Q: An arginine on a loop, flanked by more basic residues and a pair of prolines, marks the site on this target, a bacterial helix-turn-helix transcriptional regulator.

The target sequence is: MPATKSAYAQLEDVVGCKWSVSVLCAVAAGINRPGALERHIKGISTKVLSERLRKLTAFGLLAKHVFTELPPRTEYALTPNGLKLVSIIEQIKLLEGEIRSSETEMAALAARPQRQSTP

The starting minibinder, 89 residues long, is: GYRDRILAVAARRLPPDLLEEGEEVADAIIALVRAGFSPVEAIDSVEDQVYDAHPRRVDEEGIDEDDDPAFDEIMPMIAELHERAVRAQ

Structure prediction before any mutation:
Amino acid sequence: MPATKSAYAQLEDVVGCKWSVSVLCAVAAGINRPGALERHIKGISTKVLSERLRKLTAFGLLAKHVFTELPPRTEYALTPNGLKLVSIIEQIKLLEGEIRSSETEMAALAARPQRQSTP
Amino acid sequence: GYRDRILAVAARRLPPDLLEEGEEVADAIIALVRAGFSPVEAIDSVEDQVYDAHPRRVDEEGIDEDDDPAFDEIMPMIAELHERAVRAQ
């Protein structure tokens, strides 16, 4: 592995970890307690969720809020950078839809005589 | 009572060396119920505390992230207690 990482490579490592996007999107949807997150994100294990919450918080995409009044609780929230990342993820989803539409169009063009525009 | 039912879950799920931790979980839940919170609210609170204790031990005490029996064995117990409390609502 390289001895140093760019800022892009660090973000890629975080977002590319399995479940990271699911956790960020669930928190964006208002699911902010650890147990509720585990129940909502199908297939995530307790240990993996704990590790993801710790890493996303350490990277600055989540903030952990501990409330000590009875009953004590812990809530996670998106930071401003976390909100920005979720917005980018939403744009990636839109782009994926555009790519799939282009694939359908290319398949349709392959089934018909091809026309080319000339300058 | 409710404490005895929680301890029955602990006795079934936990290895013998974690029964003291199971009793601590039971007592924490019961203390909140006696303070006037619903069983679901009490279990949610204790669940948060157990979730929070694991990364704190890793970060602050240097415990191996993959070797925390109190976390690994207690969380399935709490999940059953949560499911039972939700069904009883």
């Amino acid at each position: 592995m390289p001895a140093t990482k760019s800022a892009y490579a660090q973000l890629e490592d975080v977002v590319g970890c399995k479940w990271s996007v699911s956790v960020l999107c669930a928190v964006a949807a208002g699911i902010n307690r650890p147990g509720a997150l585990e129940r909502h994100i199908k297939g995530i294990s307790t240990k993996v969720l704990s590790e993801r919450l710790r890493k996303l918080t350490a990277f600055g995409l989540l903030a952990k809020h501990v409330f000590t009044e009875l009953p004590p609780r812990t809530e996670y929230a998106l930071t401003p950078n976390g909100l920005k990342l979720v917005s980018i993820i939403e744009q990636i989803k839109l782009l994926e839809g555009e790519i799939r539409s282009s694939e359908t169009e290319m398949a349709a063009l392959a089934a018909r005589p091809q026309r080319q525009s000339t300058p | 009572g409710y404490r005895d039912r929680i301890l029955a879950v602990a006795a079934r799920r936990l290895p013998p060396d974690l029964l003291e931790e199971g009793e601590e979980v039971a007592d924490a839940i019961i203390a909140l119920v006696r303070a006037g919170f619903s069983p679901v609210e009490a279990i949610d609170s204790v669940e948060d505390q157990v979730y929070d204790a694991h990364p704190r031990r890793v970060d602050e005490e240097g415990i191996d992230e993959d070797d925390d029996p109190a976390f690994d064995e207690i969380m399935p117990m709490i999940a059953e207690l949560h499911e039972r409390a939700v069904r009883a609502q």

How do they meet?

A: Every structure and binding outcome here is a computational prediction, and none comes from an assay. The binder's third helix lies across the site, pairing acidic side chains with target R33, R39, R54 and K64. Binder L32 and F37 meet the target loop around P71, while the fourth helix reaches target R39, T46, K47 and S50. Each variant is compared with the parent sequence, the best design up to that point.

Q: What does D48→L do?

A: It is predicted to diminish binding greatly. Binder D48, in the third helix, forms a salt bridge with target R33, rests against R73 and T74, and hydrogen-bonds to the T74 backbone. Leucine is similar in size but cannot make those polar interactions, which may be why no reliable binding arrangement emerges.

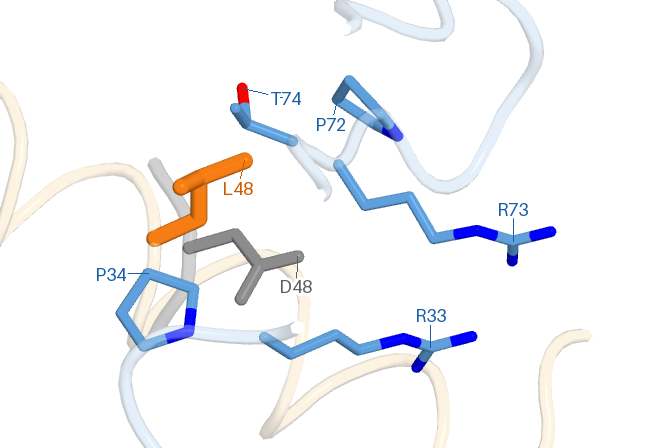
D48→L is shown with target R33, P34, P72, R73 and T74, the old side chain in gray, the new in orange and target residues in blue. These views use one predicted model apiece and draw its polar contacts as dashes; the text goes by what most predictions agree on, which may be fewer bonds.

Q: And H54→N + E65→R?

A: Predicted binding is much weaker, and the binder's placement becomes uncertain. In the parent sequence, third-helix H54 only grazes target S50, while loop residue E65 pairs with target R54. An arginine there could repel R54, though the substitutions are not tested separately.

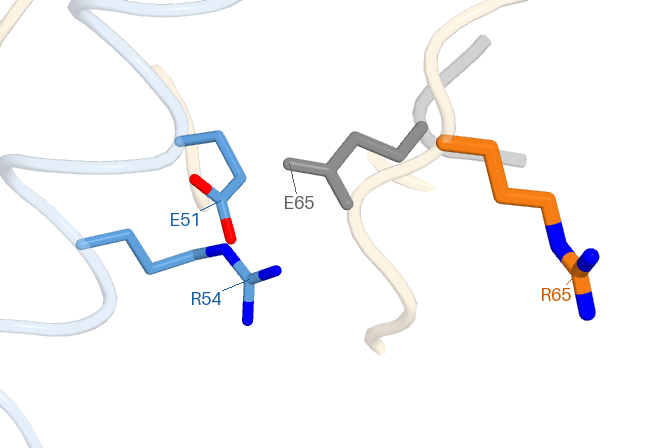
E65→R is overlaid on the parent pose beside target E51 and R54.

Q: How does E47→F + D48→F fare?

A: This is expected to be a far weaker binder. Two aromatic rings replace the third-helix carboxylates that pair with target R39 and R33, and no dependable pose remains. Losing charge complementarity is a plausible cause, perhaps compounded by bulk.

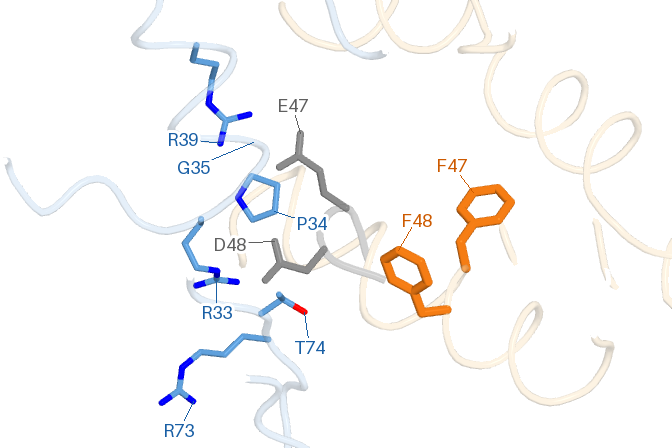
E47→F + D48→F is overlaid on the parent pose near target R33, G35, R39 and T74.

Q: What about S45→N + E47→Q?

A: The modelled interaction gets much weaker. Like serine, binder N45 in the third helix touches target P71 and hydrogen-bonds to the P72 backbone. Binder Q47 still reaches target R39, but a hydrogen bond replaces the salt bridge. The lost charge or the larger residue at 45 could be responsible.

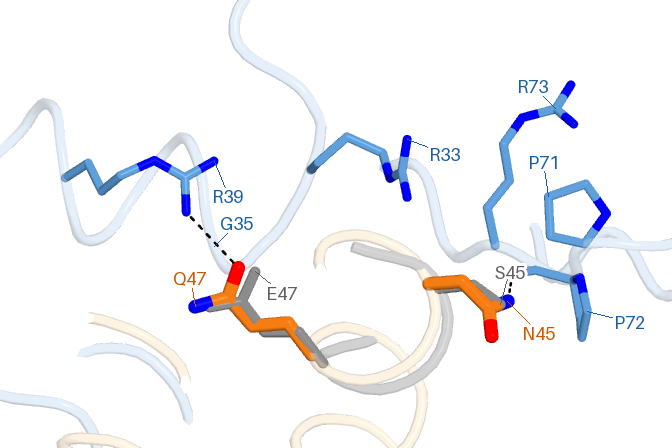
S45→N + E47→Q appears with target G35, R39, P71 and P72.

Q: What happens with D66→S + D72→R?

A: It is predicted to bind more weakly. Binder loop position 66 makes fuller contact with target K47 as serine, but fourth-helix position 72 loses its salt bridge to that lysine and finds no lasting partner. Binder D59 also loses its bridge to target R54. These losses may outweigh the added contact.

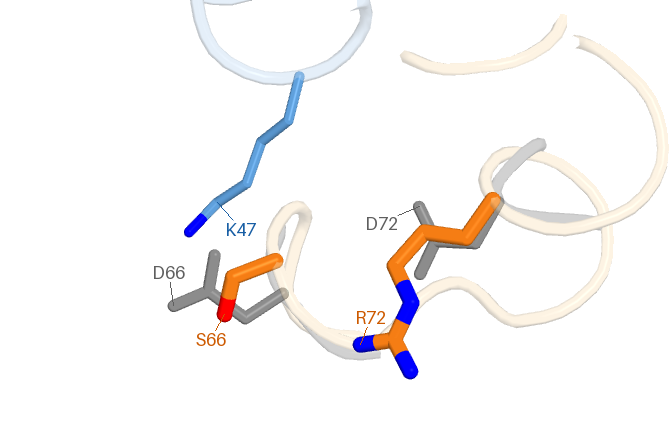
D66→S + D72→R is drawn with target K47.

Q: And E23→R + H82→R?

A: This pair is predicted to boost binding, and both substitutions enter the parent sequence. Binder position 23, in the second helix, has no sustained target contact before or after. In the fourth helix, R82 lies against target R39 as histidine does, but gives up a hydrogen bond and brings like charges together. The contacts do not explain the gain, and neither substitution can be credited alone.

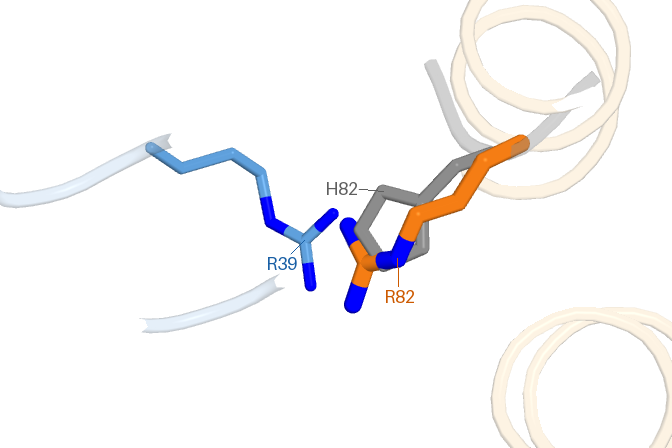
H82→R is shown beside target R39.

Q: What does F71→W do?

A: Predicted binding is weaker. Either ring, on the binder's fourth helix, sits against target T46, K47 and S50. Elsewhere, binder P55 loses touch with target R54, and binder E65 with target E51, suggesting that the larger ring disturbs the neighbouring fit.

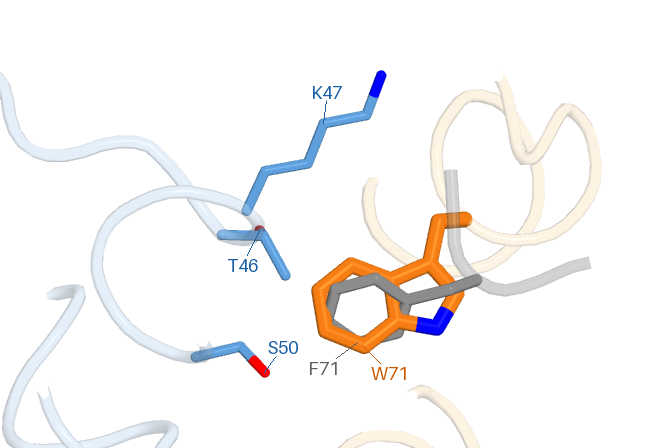
F71→W appears with target T46, K47 and S50.

Q: How about D48→A?

A: The variant is predicted to bind far more weakly. Alanine removes the carboxylate that engages target R33 and the T74 backbone, and the binder cannot be placed reliably. Since a small side chain fares poorly just as leucine does, missing polar interactions seem a likelier cause than crowding.

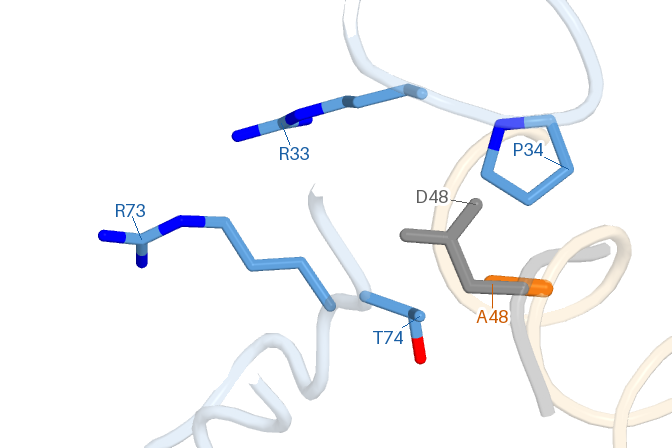
D48→A is drawn with target R33, P34, R73 and T74.

Q: What comes of H54→Y?

A: The modelled interaction gets weaker. Binder H54 brushes target S50, whereas tyrosine holds no consistent contact. Binder D52 gains a hydrogen bond to target T74, but binder P55 and E65 lose their contacts with target R54 and E51, respectively, so the cost may be indirect.

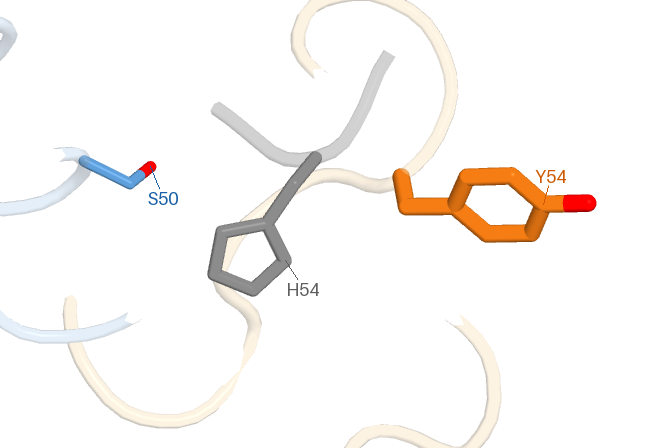
H54→Y is shown with target S50.

Q: And L32→F?

A: It is expected to be a weaker binder. From the binder's second helix, leucine touches target P71, and phenylalanine reaches P72 as well. That wider contact does not account for the decline, although a rigid ring might fit the proline loop less comfortably.

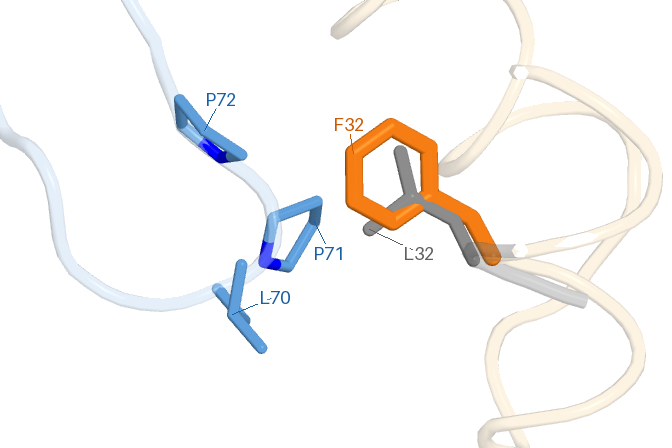
L32→F appears beside target L70, P71 and P72.

Q: What is the effect of D52→I?

A: It is predicted to diminish binding sharply. Binder D52, in the third helix, forms a salt bridge with K64 on a target strand. Isoleucine leans on target T74 instead, and binder P55 parts from target R54. A nonpolar contact appears to be a poor exchange for the charge pair.

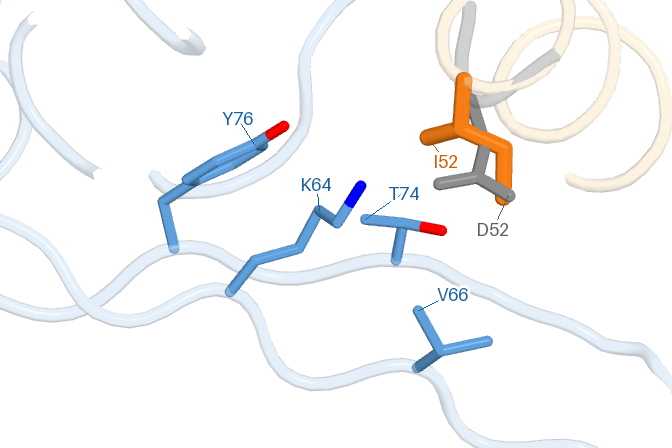
D52→I is drawn with target K64, V66, T74 and Y76.

Q: How does D48→P + D59→S fare?

A: Predicted binding is far weaker, with no trustworthy pose. The binder's third helix gives up the acids that pair with target R33 and R54, and proline may also distort it. Other variants suggest that losing D48 could suffice, leaving the contribution of D59→S unknown.

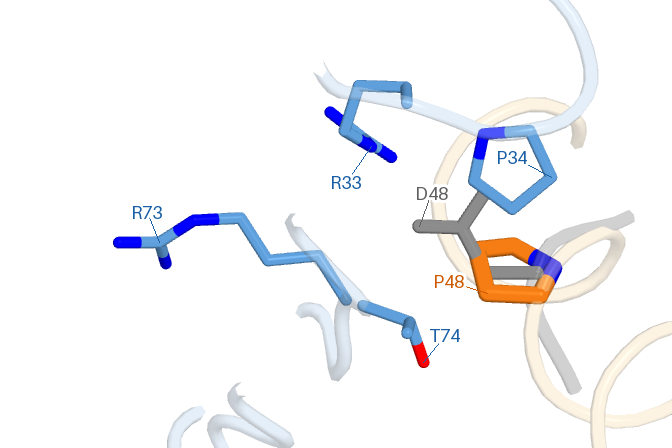
D48→P is overlaid on the parent pose with target R33, P34, R73 and T74.

Q: What about D66→I + R82→L?

A: The modelled interaction gets much weaker. Binder position 66 trades a backbone hydrogen bond with target K47 for simple packing, and L82 loses the contact arginine has with target R39. The binder shifts, bringing its R13 near the like-charged target R39 and separating its P55 and D59 from target R54. Either substitution could drive this rearrangement.

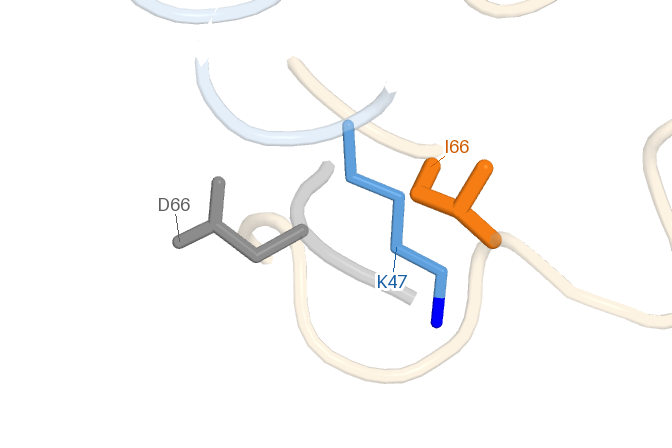
D66→I is shown near target K47, with the parent binder overlaid on the variant's pose.

Q: And Y51→R + E65→F?

A: This is expected to be a much weaker binder. In the parent sequence, third-helix Y51 nestles among target P34, T46, L49 and S50 and hydrogen-bonds to E38. Arginine probably suits that partly nonpolar niche poorly, and F65 cannot form a salt bridge with target R54. No convincing complex emerges, and the two effects cannot be separated.

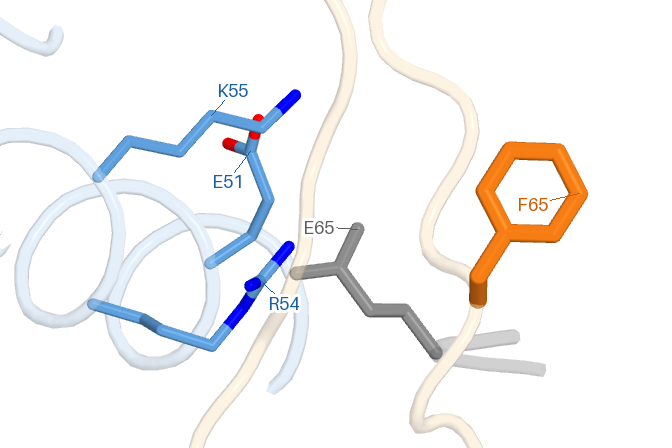
E65→F is overlaid on the parent pose near target E51, R54 and K55.

Q: What does D48→E do?

A: It is predicted to bind more weakly, though the drop is smaller than with leucine or alanine. Glutamate keeps the bonds to target R33 and the T74 backbone. However, binder E47 loses its salt bridge to target R39, and binder Y51 trades its hydrogen bond to target E38 for one to the S50 backbone. The charge seems to suit the site, while the extra length may displace its neighbours.

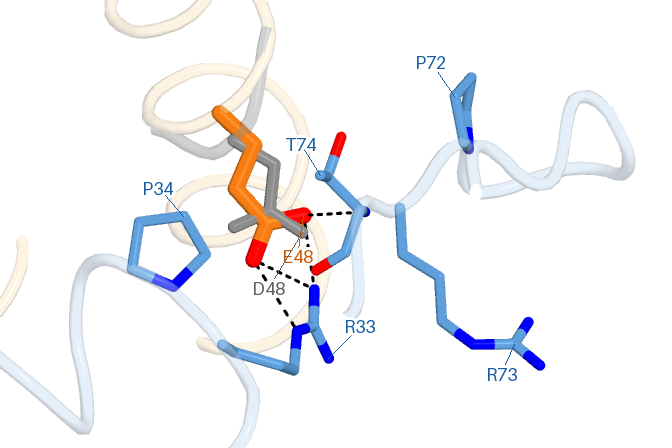
D48→E appears with target R33, P34, P72, R73 and T74.

Q: What happens with L32→Y + D52→Y?

A: Predicted binding is much weaker, and the pose is unresolved. Tyrosines replace both the leucine beside target P71 and the aspartate paired with target K64. Added bulk and lost charge may each contribute, consistent with the single substitutions at these positions.

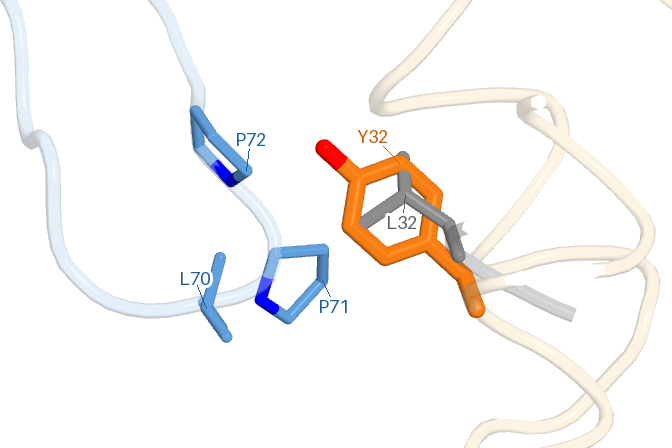
L32→Y is drawn with target L70, P71 and P72.

Q: How about S45→V?

A: It is predicted to diminish binding greatly. Binder S45 tucks against target P71 and hydrogen-bonds to the P72 backbone, whereas the valine variant has no well-defined placement. Valine is branched and lacks a hydroxyl, so this spot probably prefers something small and polar.

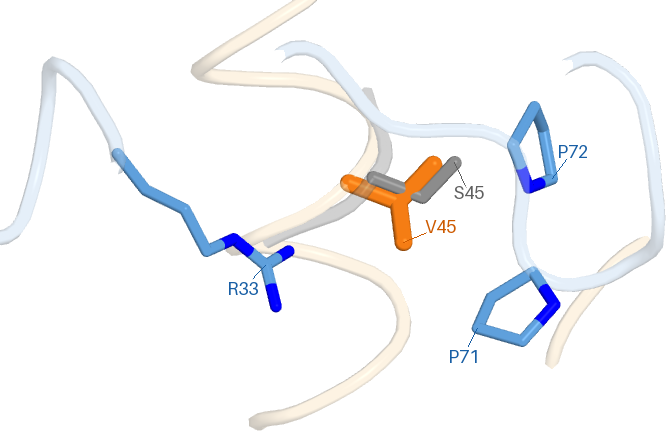
S45→V is shown with target R33, P71 and P72.

Q: And M75→D?

A: The variant is predicted to bind far more weakly. Methionine, in the binder's fourth helix, rests on target T46. Aspartate keeps that contact and adds a hydrogen bond, while binder Y51 loses its bond to target E38. The new bond may not repay the cost of stripping water from a carboxylate.

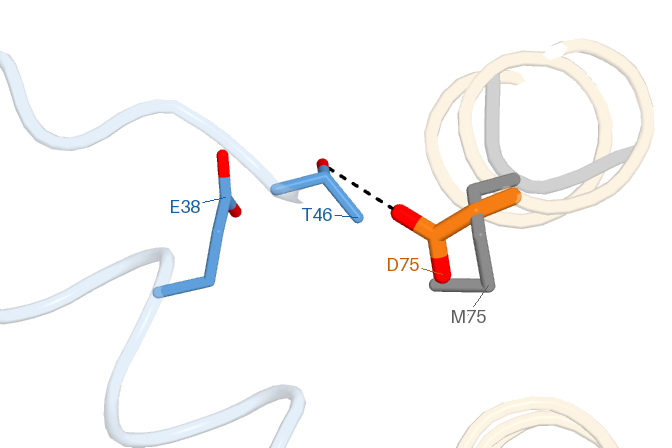
M75→D appears with target E38 and T46.

Q: What comes of P55→D?

A: Predicted binding is stronger, and the substitution joins the parent sequence. Proline, in the binder's third helix, simply touches target R54. Aspartate keeps that contact and forms salt bridges with target R54 and K64, while binder D52 gains a hydrogen bond to target T74. These gains apparently outweigh losses that include the bonds from binder Y51 to target E38 and binder D59 to target R54. Removing a helical proline may also help.

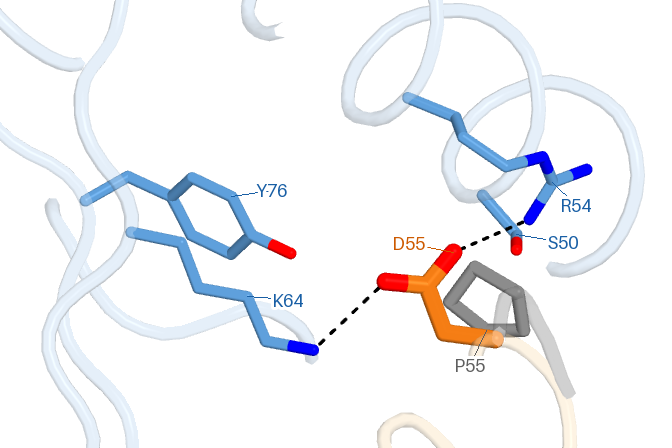
P55→D is drawn with target S50, R54, K64 and Y76.

Q: Which design is best overall?

A: The one carrying E23→R + P55→D + H82→R has a confidently modelled interface and is predicted to bind far more tightly than the starting design.

Its sequence is: GYRDRILAVAARRLPPDLLEEGREVADAIIALVRAGFSPVEAIDSVEDQVYDAHDRRVDEEGIDEDDDPAFDEIMPMIAELRERAVRAQ

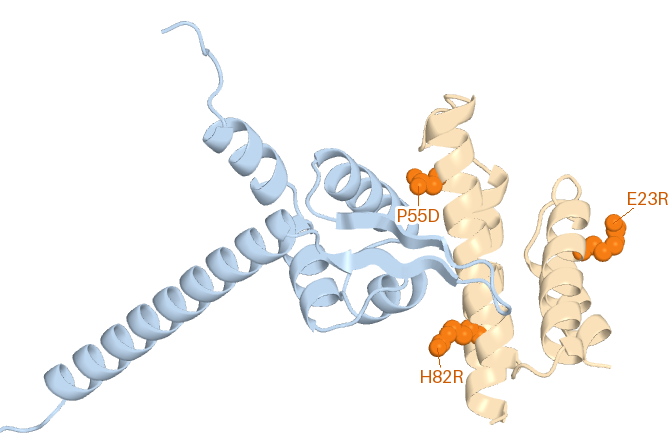
The whole final complex shows the target in pale blue and the binder in pale orange, with side chains that differ from the start as orange spheres.

Q: What does this target want from a binder?

A: The predictions favor an acidic face on the binder's third helix, matched to the target's basic residues. The clearest preference is aspartate at binder position 48, engaging target R33 and the T74 backbone, where even glutamate falls short. Aspartates at 52 and 55 serve target K64 and R54. Binder E47, E65 and D72 also form salt bridges, though the evidence for keeping them comes only from paired substitutions.

Around those charges, the predictions favor serine at binder position 45 and leucine at 32 against the target's proline loop, with F71 and M75 over target T46. Binder Y51 fills the niche by target P34 and L49, but is never varied alone. Binder R23 and R82 are favored as a pair, for unclear reasons.

They argue against replacing interface acids with nonpolar or basic side chains, enlarging binder positions 32, 45, 54 or 71, and putting aspartate at 75. Added negative charge appears to help where a basic target residue is placed to receive it.